The target is a bacterial protein annotated as a putative restriction endonuclease domain-containing protein, and this sequence may be one domain of it: MAQKETALHPESSGRGNPEAPSRRLTYEEFLEWCDEDTLAEWIDGEVIMSSPASLRHQELSRFLTQLLGVYVQEKNLGVVVAAPFQMKTGPELPGRQPDLLFVSREHLDRLKGTFLEGPADLVVEIVSPESRQRDRGEKYAEYEAGGVREYWLLDPEEERADFFFLGSDGRYDRLHPNAQGVYVSQTVPGFWIEVGLLWRRPFPSLLELQRKLGLSE

The starting design was a 65-residue minibinder: QTDFEVMKESIQDVLFYLQRAKTEKKKQPYYNALESFMNDSRGIFTDAQVAELERVIAEGVKYVN

The two are predicted to dock like this:
Amino acid sequence: MAQKETALHPESSGRGNPEAPSRRLTYEEFLEWCDEDTLAEWIDGEVIMSSPASLRHQELSRFLTQLLGVYVQEKNLGVVVAAPFQMKTGPELPGRQPDLLFVSREHLDRLKGTFLEGPADLVVEIVSPESRQRDRGEKYAEYEAGGVREYWLLDPEEERADFFFLGSDGRYDRLHPNAQGVYVSQTVPGFWIEVGLLWRRPFPSLLELQRKLGLSE
Amino acid sequence: QTDFEVMKESIQDVLFYLQRAKTEKKKQPYYNALESFMNDSRGIFTDAQVAELERVIAEGVKYVN
């Protein structure tokens, strides 16, 4: 007799815990509900489940985590955290799970055990087809209002990068790479990237990039 | 996808959440984003394109609670 085939949860799109709760949760209840494998966000009591990232998305995320993470660590600038990890920018704003965030040394008190309480200094969102509109619209508005100082919106399918920096008036200014295609971060001191490298397969040597950033041995 | 299509989609997404926000305090980030998007658009797009985005916003705000 073949193994009994168990029906999959037909409505589930999640990881870790496959089903969203049927009732509204407080944010604290949401954090307790999440485990380290849960891909979900929280909006006004509603849990919104996410699909696993594509290979292309994961490759870009891993590359940036390695490059930015090493730079930040070696320069003693703060902490880099990759998804899954929750961020609650303000009490009236949604709970989000950015692909990558940087918290400066001055703001390390915002890092709690299971979430960031308050804005990251830098958020990177890597666009998937399902998230494209959300990342450009509602998350832009929420991160601006929540005080995320720098926001990178990276779309590997369209090979498009948008960079936003929070001005003194509390509004995002759109920043652009220079004529050589180099973007210089406003919140990670001395960090820059040639935007075209984000679309390459394979990615360039991390050792070579580290030397260019002044991390040579 | 063109820069204009991207902007129009961003505006439509913001309008969706603006229409669902329950309080004026929760609406304000979305109004701010719309203002920023239109300021950027006037510097980039043709008059006809800007007028289209203005029409989209005007129609969407009719459904704000």

All structures and binding changes described here came from computer prediction, not from laboratory measurement.

The site centred on a helical stretch of the target, from Arg132 to Ala145, where the small Gly137, Ala141 and Ala145 lay among Tyr140 and several charged residues. Nearby target strands supplied Arg160, Phe164, Arg171 and Arg174, and loops added the acidic Asp44 and Glu92. The binder met this surface with its first and second helices. Each step made a mutation in the baseline, the best design up to that point, and was judged against it.

## Step 1: Phe37→Tyr

The prediction for Phe37→Tyr was a probable loss in affinity. Phe37, on the binder's second helix, had rested against the target's Tyr140. Tyrosine adds only a hydroxyl to that ring, yet the variant could not be placed reliably on the target, so its contacts offered no explanation. The starting design remained the baseline.

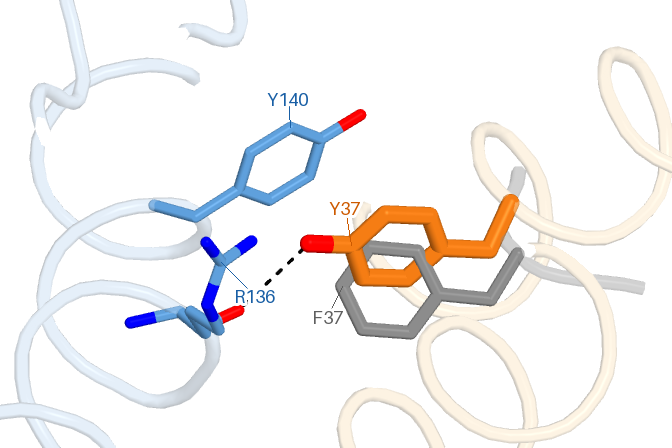
Phe37→Tyr, with the old side chain in gray, the new one in orange, and the target's Arg136 and Tyr140 in blue. Here and below, any dashes link polar atoms that lie close in one sampled model; the text follows the consensus of the predictions, so the two can differ.

## Step 2: Tyr30→Trp

With Tyr30→Trp, predicted binding suffered badly. Tyr30, on the second helix, had lain against the target's Glu138 and Ala141, whereas the tryptophan variant had no dependable bound structure. The larger double ring may have been too bulky so close to the target helix. Tyrosine stayed.

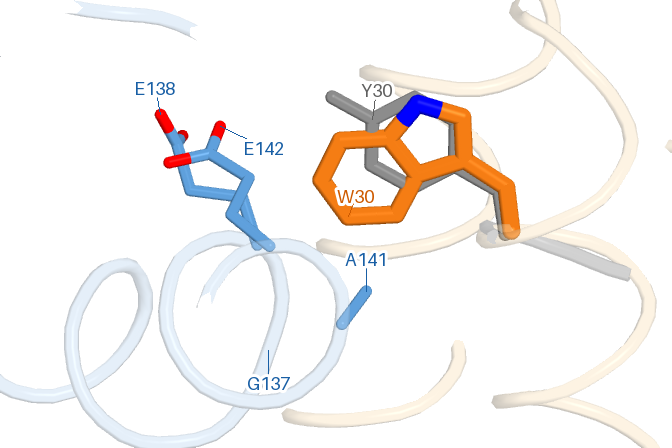
Tyr30→Trp laid onto the baseline's pose, beside the target's Gly137, Glu138, Ala141 and Glu142.

## Step 3: Tyr30→Gln

Following Tyr30→Gln, the target was expected to be bound less well than by the baseline. The variant's placement was again uncertain. Glutamine is smaller than tyrosine, so bulk could not be the whole story, and its flexible, polar side chain probably made a poor substitute for a flat ring over the target's Ala141. The mutation was dropped.

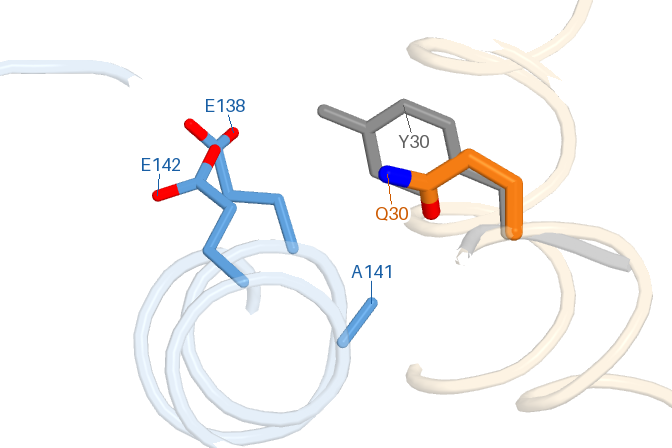
Tyr30→Gln overlaid on the baseline's pose, with the target's Glu138, Ala141 and Glu142.

## Step 4: Gly43→Arg

Gly43→Arg read as a gain in predicted affinity. Neither residue kept a steady contact with the target from this second-helix position, so the contacts did not explain the gain. One possibility is a steadier helix, since arginine favors helical structure much more than glycine does. Arg43 was carried forward into the new baseline.

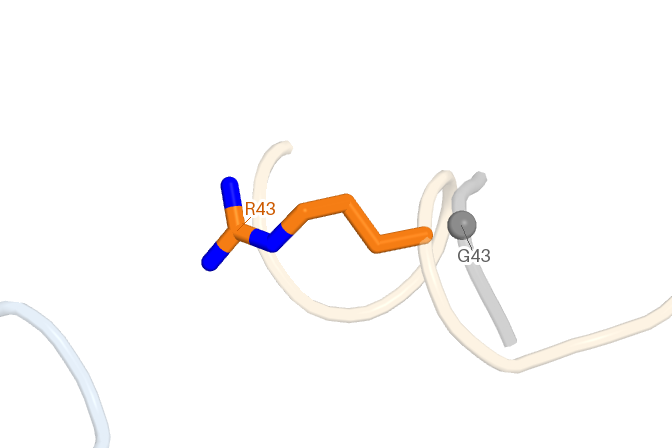
Gly43→Arg, with no target residue near enough to be drawn.

## Step 5: Lys25→Tyr

In the case of Lys25→Tyr, modelled binding weakened. Lys25, on the second helix, had only grazed the target's Glu92. Tyrosine settled against that residue, but elsewhere the binder's Val6 lost touch with the target's Arg160. A positive charge near the acidic loop may have been worth more than the added packing. Lysine was retained.

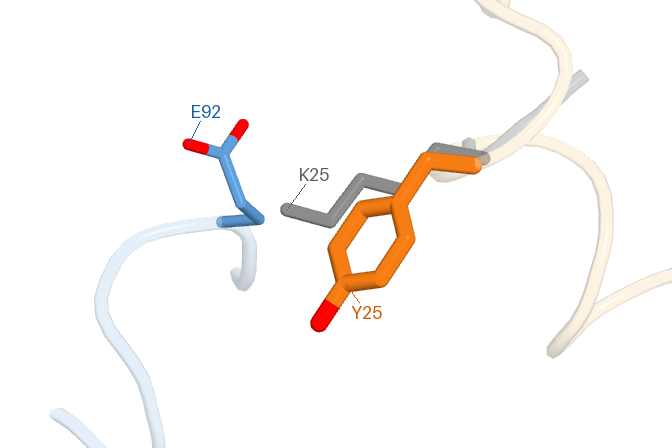
Lys25→Tyr next to the target's Glu92.

## Step 6: Phe37→Tyr

After Phe37→Tyr, now made alongside Arg43, the target was predicted to be bound far better than by the baseline. The ring still lay against the target's Tyr140, but it also reached Phe164, and the tyrosine formed a hydrogen bond to the backbone of the target's Arg136. A hydroxyl with such a partner can fix a ring in place, which plausibly contributed here.

Contacts shifted along the binder's first helix too. Asp3 gained a salt bridge to the target's Arg174, while Asp13 hydrogen-bonded to the target's Gln133 and Phe16 leaned on it. In exchange, Asp13 left the target's Gly137, and both Asp13 and Tyr17 gave up hydrogen bonds to the target's Glu138.

Only Arg43 distinguished this variant from that of step 1, so the computed value of the tyrosine appeared to depend on its background. Tyr37 joined the baseline.

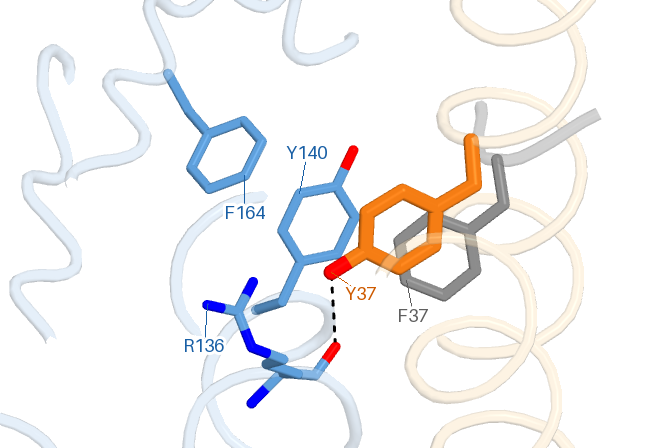
Phe37→Tyr among the target's Arg136, Tyr140 and Phe164.

## Step 7: Asp40→Tyr

The computed verdict on Asp40→Tyr was a large loss in affinity. Asp40, on the second helix, had sat against the target's Arg174 and formed a salt bridge with it. No trustworthy complex emerged with tyrosine, probably because a bulky neutral ring had replaced a compact partner for the arginine's charge. Aspartate stayed.

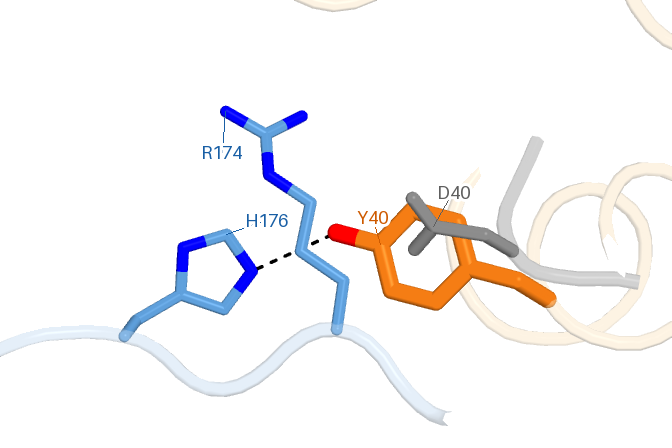
Asp40→Tyr near the target's Arg174 and His176.

## Step 8: Val14→Leu

With Val14→Leu, predicted binding fell sharply. Val14, on the first helix, had fitted against the target's Gly137, and the leucine variant found no clear bound position. Glycine lets a neighbouring helix approach closely, so even one more carbon may have pushed the surfaces apart. The baseline kept valine.

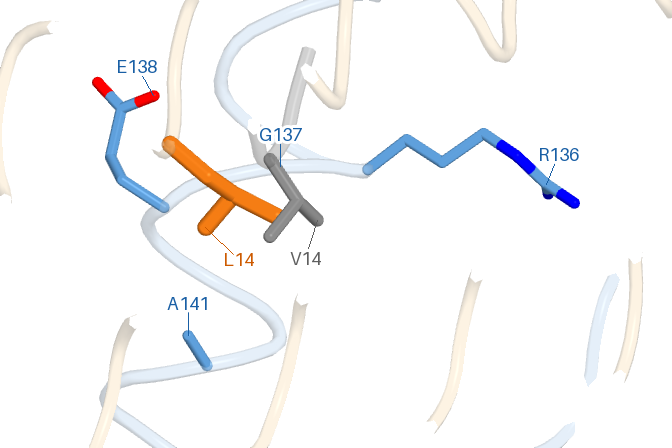
Val14→Leu with the target's Arg136, Gly137, Glu138 and Ala141.

## Step 9: Tyr30→Thr

Following Tyr30→Thr, the target was expected to be held far more weakly than by the baseline. Tyr30 had covered the target's Ala141, while threonine left the binding arrangement unresolved. Its short, branched side chain probably could not span the same gap, and it is also less suited to a helix. The mutation was set aside.

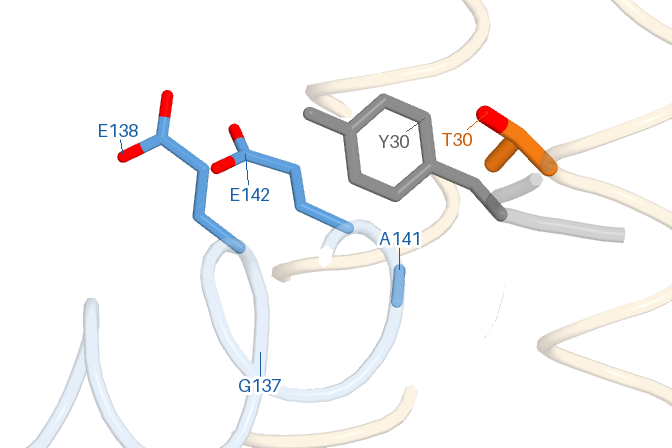
Tyr30→Thr placed on the baseline's pose, with the target's Gly137, Glu138, Ala141 and Glu142.

## Step 10: Ser10→Asp

Ser10→Asp came out as a large loss in predicted affinity. Ser10, on the first helix, had just brushed the target's Arg136. An aspartate might seem a natural partner for that arginine, but the variant could not be positioned with confidence. Perhaps the space was too tight for a carboxylate, or buried it without a well-aligned salt bridge. Serine remained.

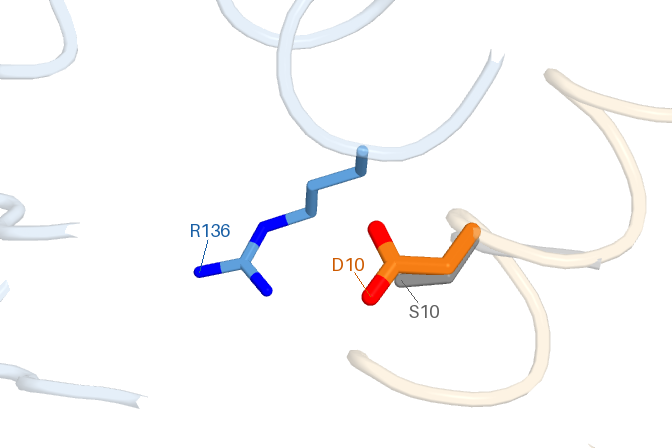
Ser10→Asp superimposed on the baseline's pose, beside the target's Arg136.

## Step 11: Asp3→Gln

As for Asp3→Gln, modelled binding suffered greatly. Asp3, early in the first helix, had formed salt bridges with the target's Arg160 and Arg174, although it also lay near the like charge of the target's Asp162. The neutral glutamine gave no reliable complex, suggesting that this particular baseline may have leaned on those salt bridges. Asp3 was kept.

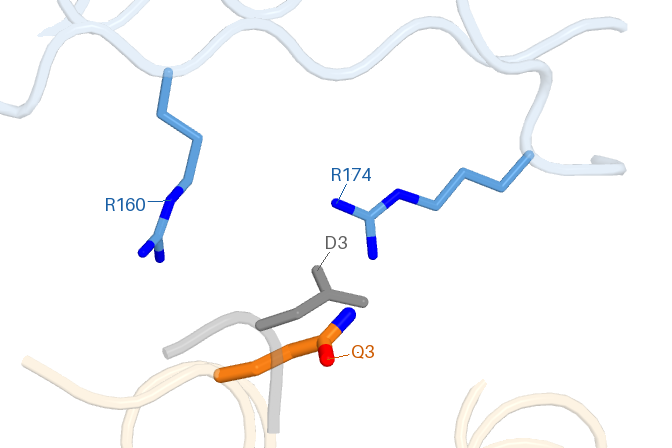
Asp3→Gln with the target's Arg160 and Arg174.

## Step 12: Asn32→Tyr

After Asn32→Tyr, the target was predicted to be bound much less well than by the baseline. Asn32, on the second helix, had rested on the target's Arg171 and hydrogen-bonded to it. The tyrosine variant's position was uncertain, and its long, rigid side chain probably could not reproduce that close polar contact. The baseline was unchanged.

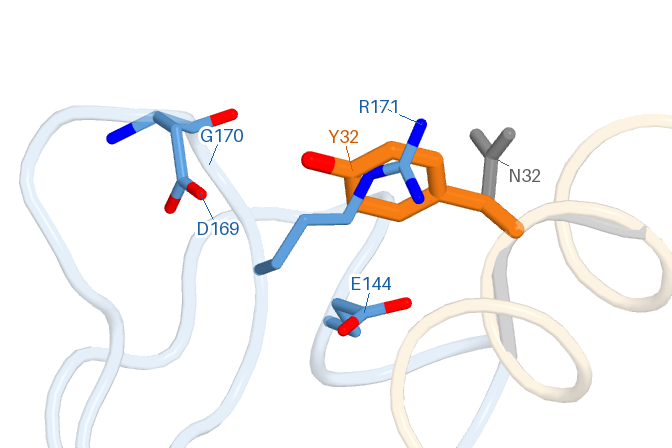
Asn32→Tyr laid onto the baseline's pose, near the target's Glu144, Asp169, Gly170 and Arg171.

## Step 13: Pro29→Met

The prediction for Pro29→Met was a probable gain in affinity. Pro29, on the second helix, had touched the target's Ala141 and Ala145. Methionine kept those contacts and extended to the target's Glu142, although the binder's Asp40 no longer packed against the target's Arg174 and held it by the salt bridge alone. A flexible, nonpolar side chain may have covered the alanines more fully, and removing proline may also have helped the helix. Met29 entered the baseline beside Tyr37 and Arg43.

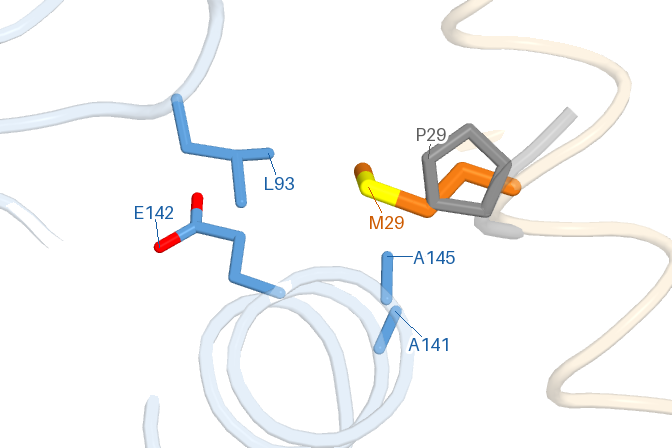
Pro29→Met among the target's Leu93, Ala141, Glu142 and Ala145.

## Step 14: Tyr30→Gln

With Tyr30→Gln on this baseline, computed binding dropped steeply. Tyr30 had still been lying over the target's Ala141, and glutamine once more yielded no convincing complex. The mutations gathered since step 3 apparently had not made the ring dispensable, and it stayed.

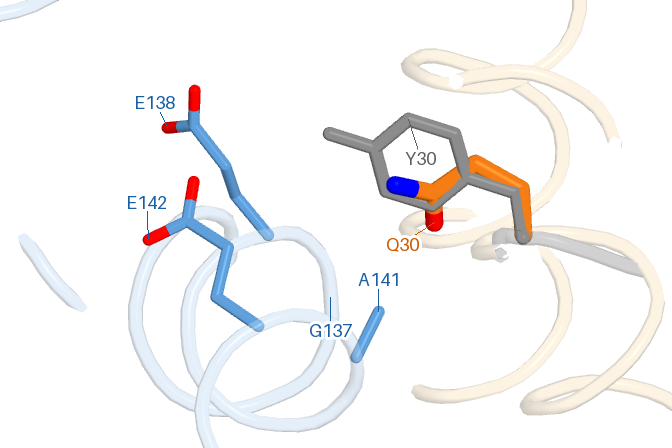
Tyr30→Gln overlaid on the baseline's pose, with the target's Gly137, Glu138, Ala141 and Glu142.

## Step 15: Asp13→Ser

Following Asp13→Ser, the target was expected to be bound about as well as by the baseline. Asp13, on the first helix, had touched the target's Gln133 and hydrogen-bonded to it. Serine lost the bond but lay against the target's Gln133 and Arg136. Meanwhile the target's Arg132 gained a hydrogen bond from the binder's Gln1 and a salt bridge from its Glu9. These changes may have balanced out, and the mutation was not adopted.

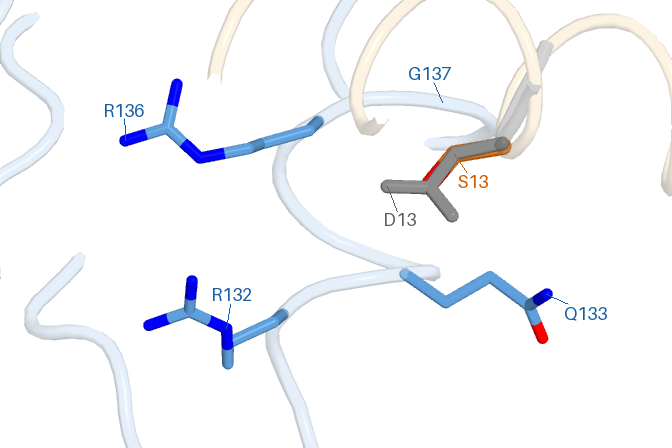
Asp13→Ser beside the target's Arg132, Gln133, Arg136 and Gly137.

## Step 16: Asp13→Ala

Asp13→Ala read as no real difference in predicted affinity. Alanine kept contact with the target's Gln133 without the hydrogen bond, and the binder's Glu9 again paired with the target's Arg132. Together with the serine result, this suggested that the aspartate's bond was either minor or easily compensated. The baseline stood.

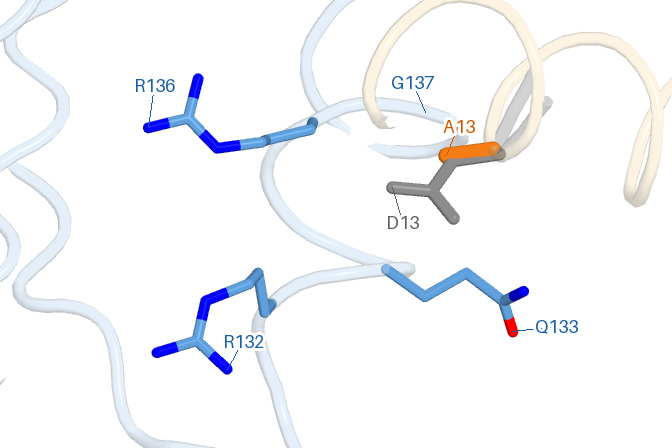
Asp13→Ala beside the target's Arg132, Gln133, Arg136 and Gly137.

## Step 17: Asp3→Gln

In the case of Asp3→Gln, now made alongside Met29, modelled binding was essentially unaffected. The salt bridges to the target's Arg160 and Arg174 gave way to glancing contacts, and the binder's Asp13 lost its hydrogen bond to the target's Gln133. The contacts did not explain the contrast with step 11, though Met29 may have made the interface less reliant on Asp3. The mutation was not carried forward.

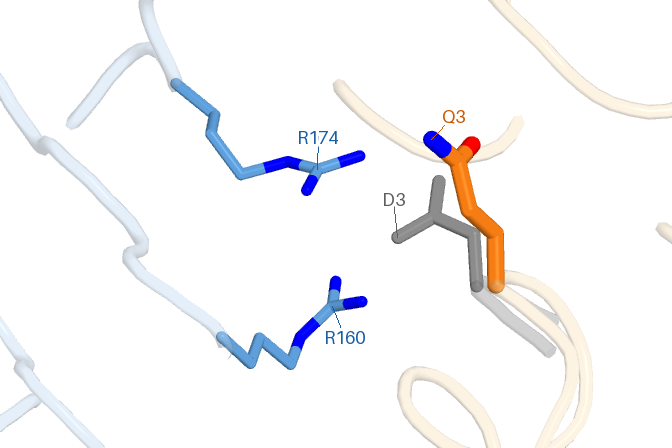
Asp3→Gln near the target's Arg160 and Arg174.

## The resulting design

The best design overall carried Pro29→Met, Phe37→Tyr and Gly43→Arg: QTDFEVMKESIQDVLFYLQRAKTEKKKQMYYNALESYMNDSRRIFTDAQVAELERVIAEGVKYVN

It was predicted to bind far better than the start, and its interface was modelled with confidence. In this complex the binder's Arg43 formed a salt bridge with the target's Asp173, a contact that had not been steady when the arginine was introduced.

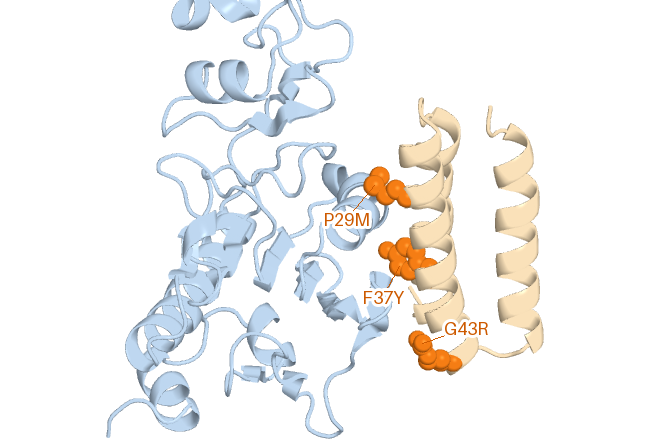
The whole final complex, with the target in pale blue, the binder in pale orange, and the side chains that differ from the start as orange spheres.

## What the target wants from a binder

The predictions favored a close fit along the target helix. On the binder, that meant a compact valine at 14 against the target's Gly137, methionine at 29 across its Ala141 and Ala145, and tyrosine at 30 over Ala141. Tyrosine at 37, meeting the target's Tyr140, Phe164 and Arg136 backbone, brought the largest predicted gain, but only with arginine present at 43.

Around this core, the predictions favored complementary polar residues: the binder's Lys25 near the target's Glu92, Asn32 on its Arg171, and Asp40 on its Arg174. Aspartate was the safer choice at binder position 3, although it mattered little once Met29 was present. Position 13 accepted aspartate, serine or alanine about equally.

The binder changes to avoid, by the same predictions, were leucine at 14, aspartate in place of the small Ser10, tyrosine at 25, 32 or 40, and tryptophan, glutamine or threonine at 30.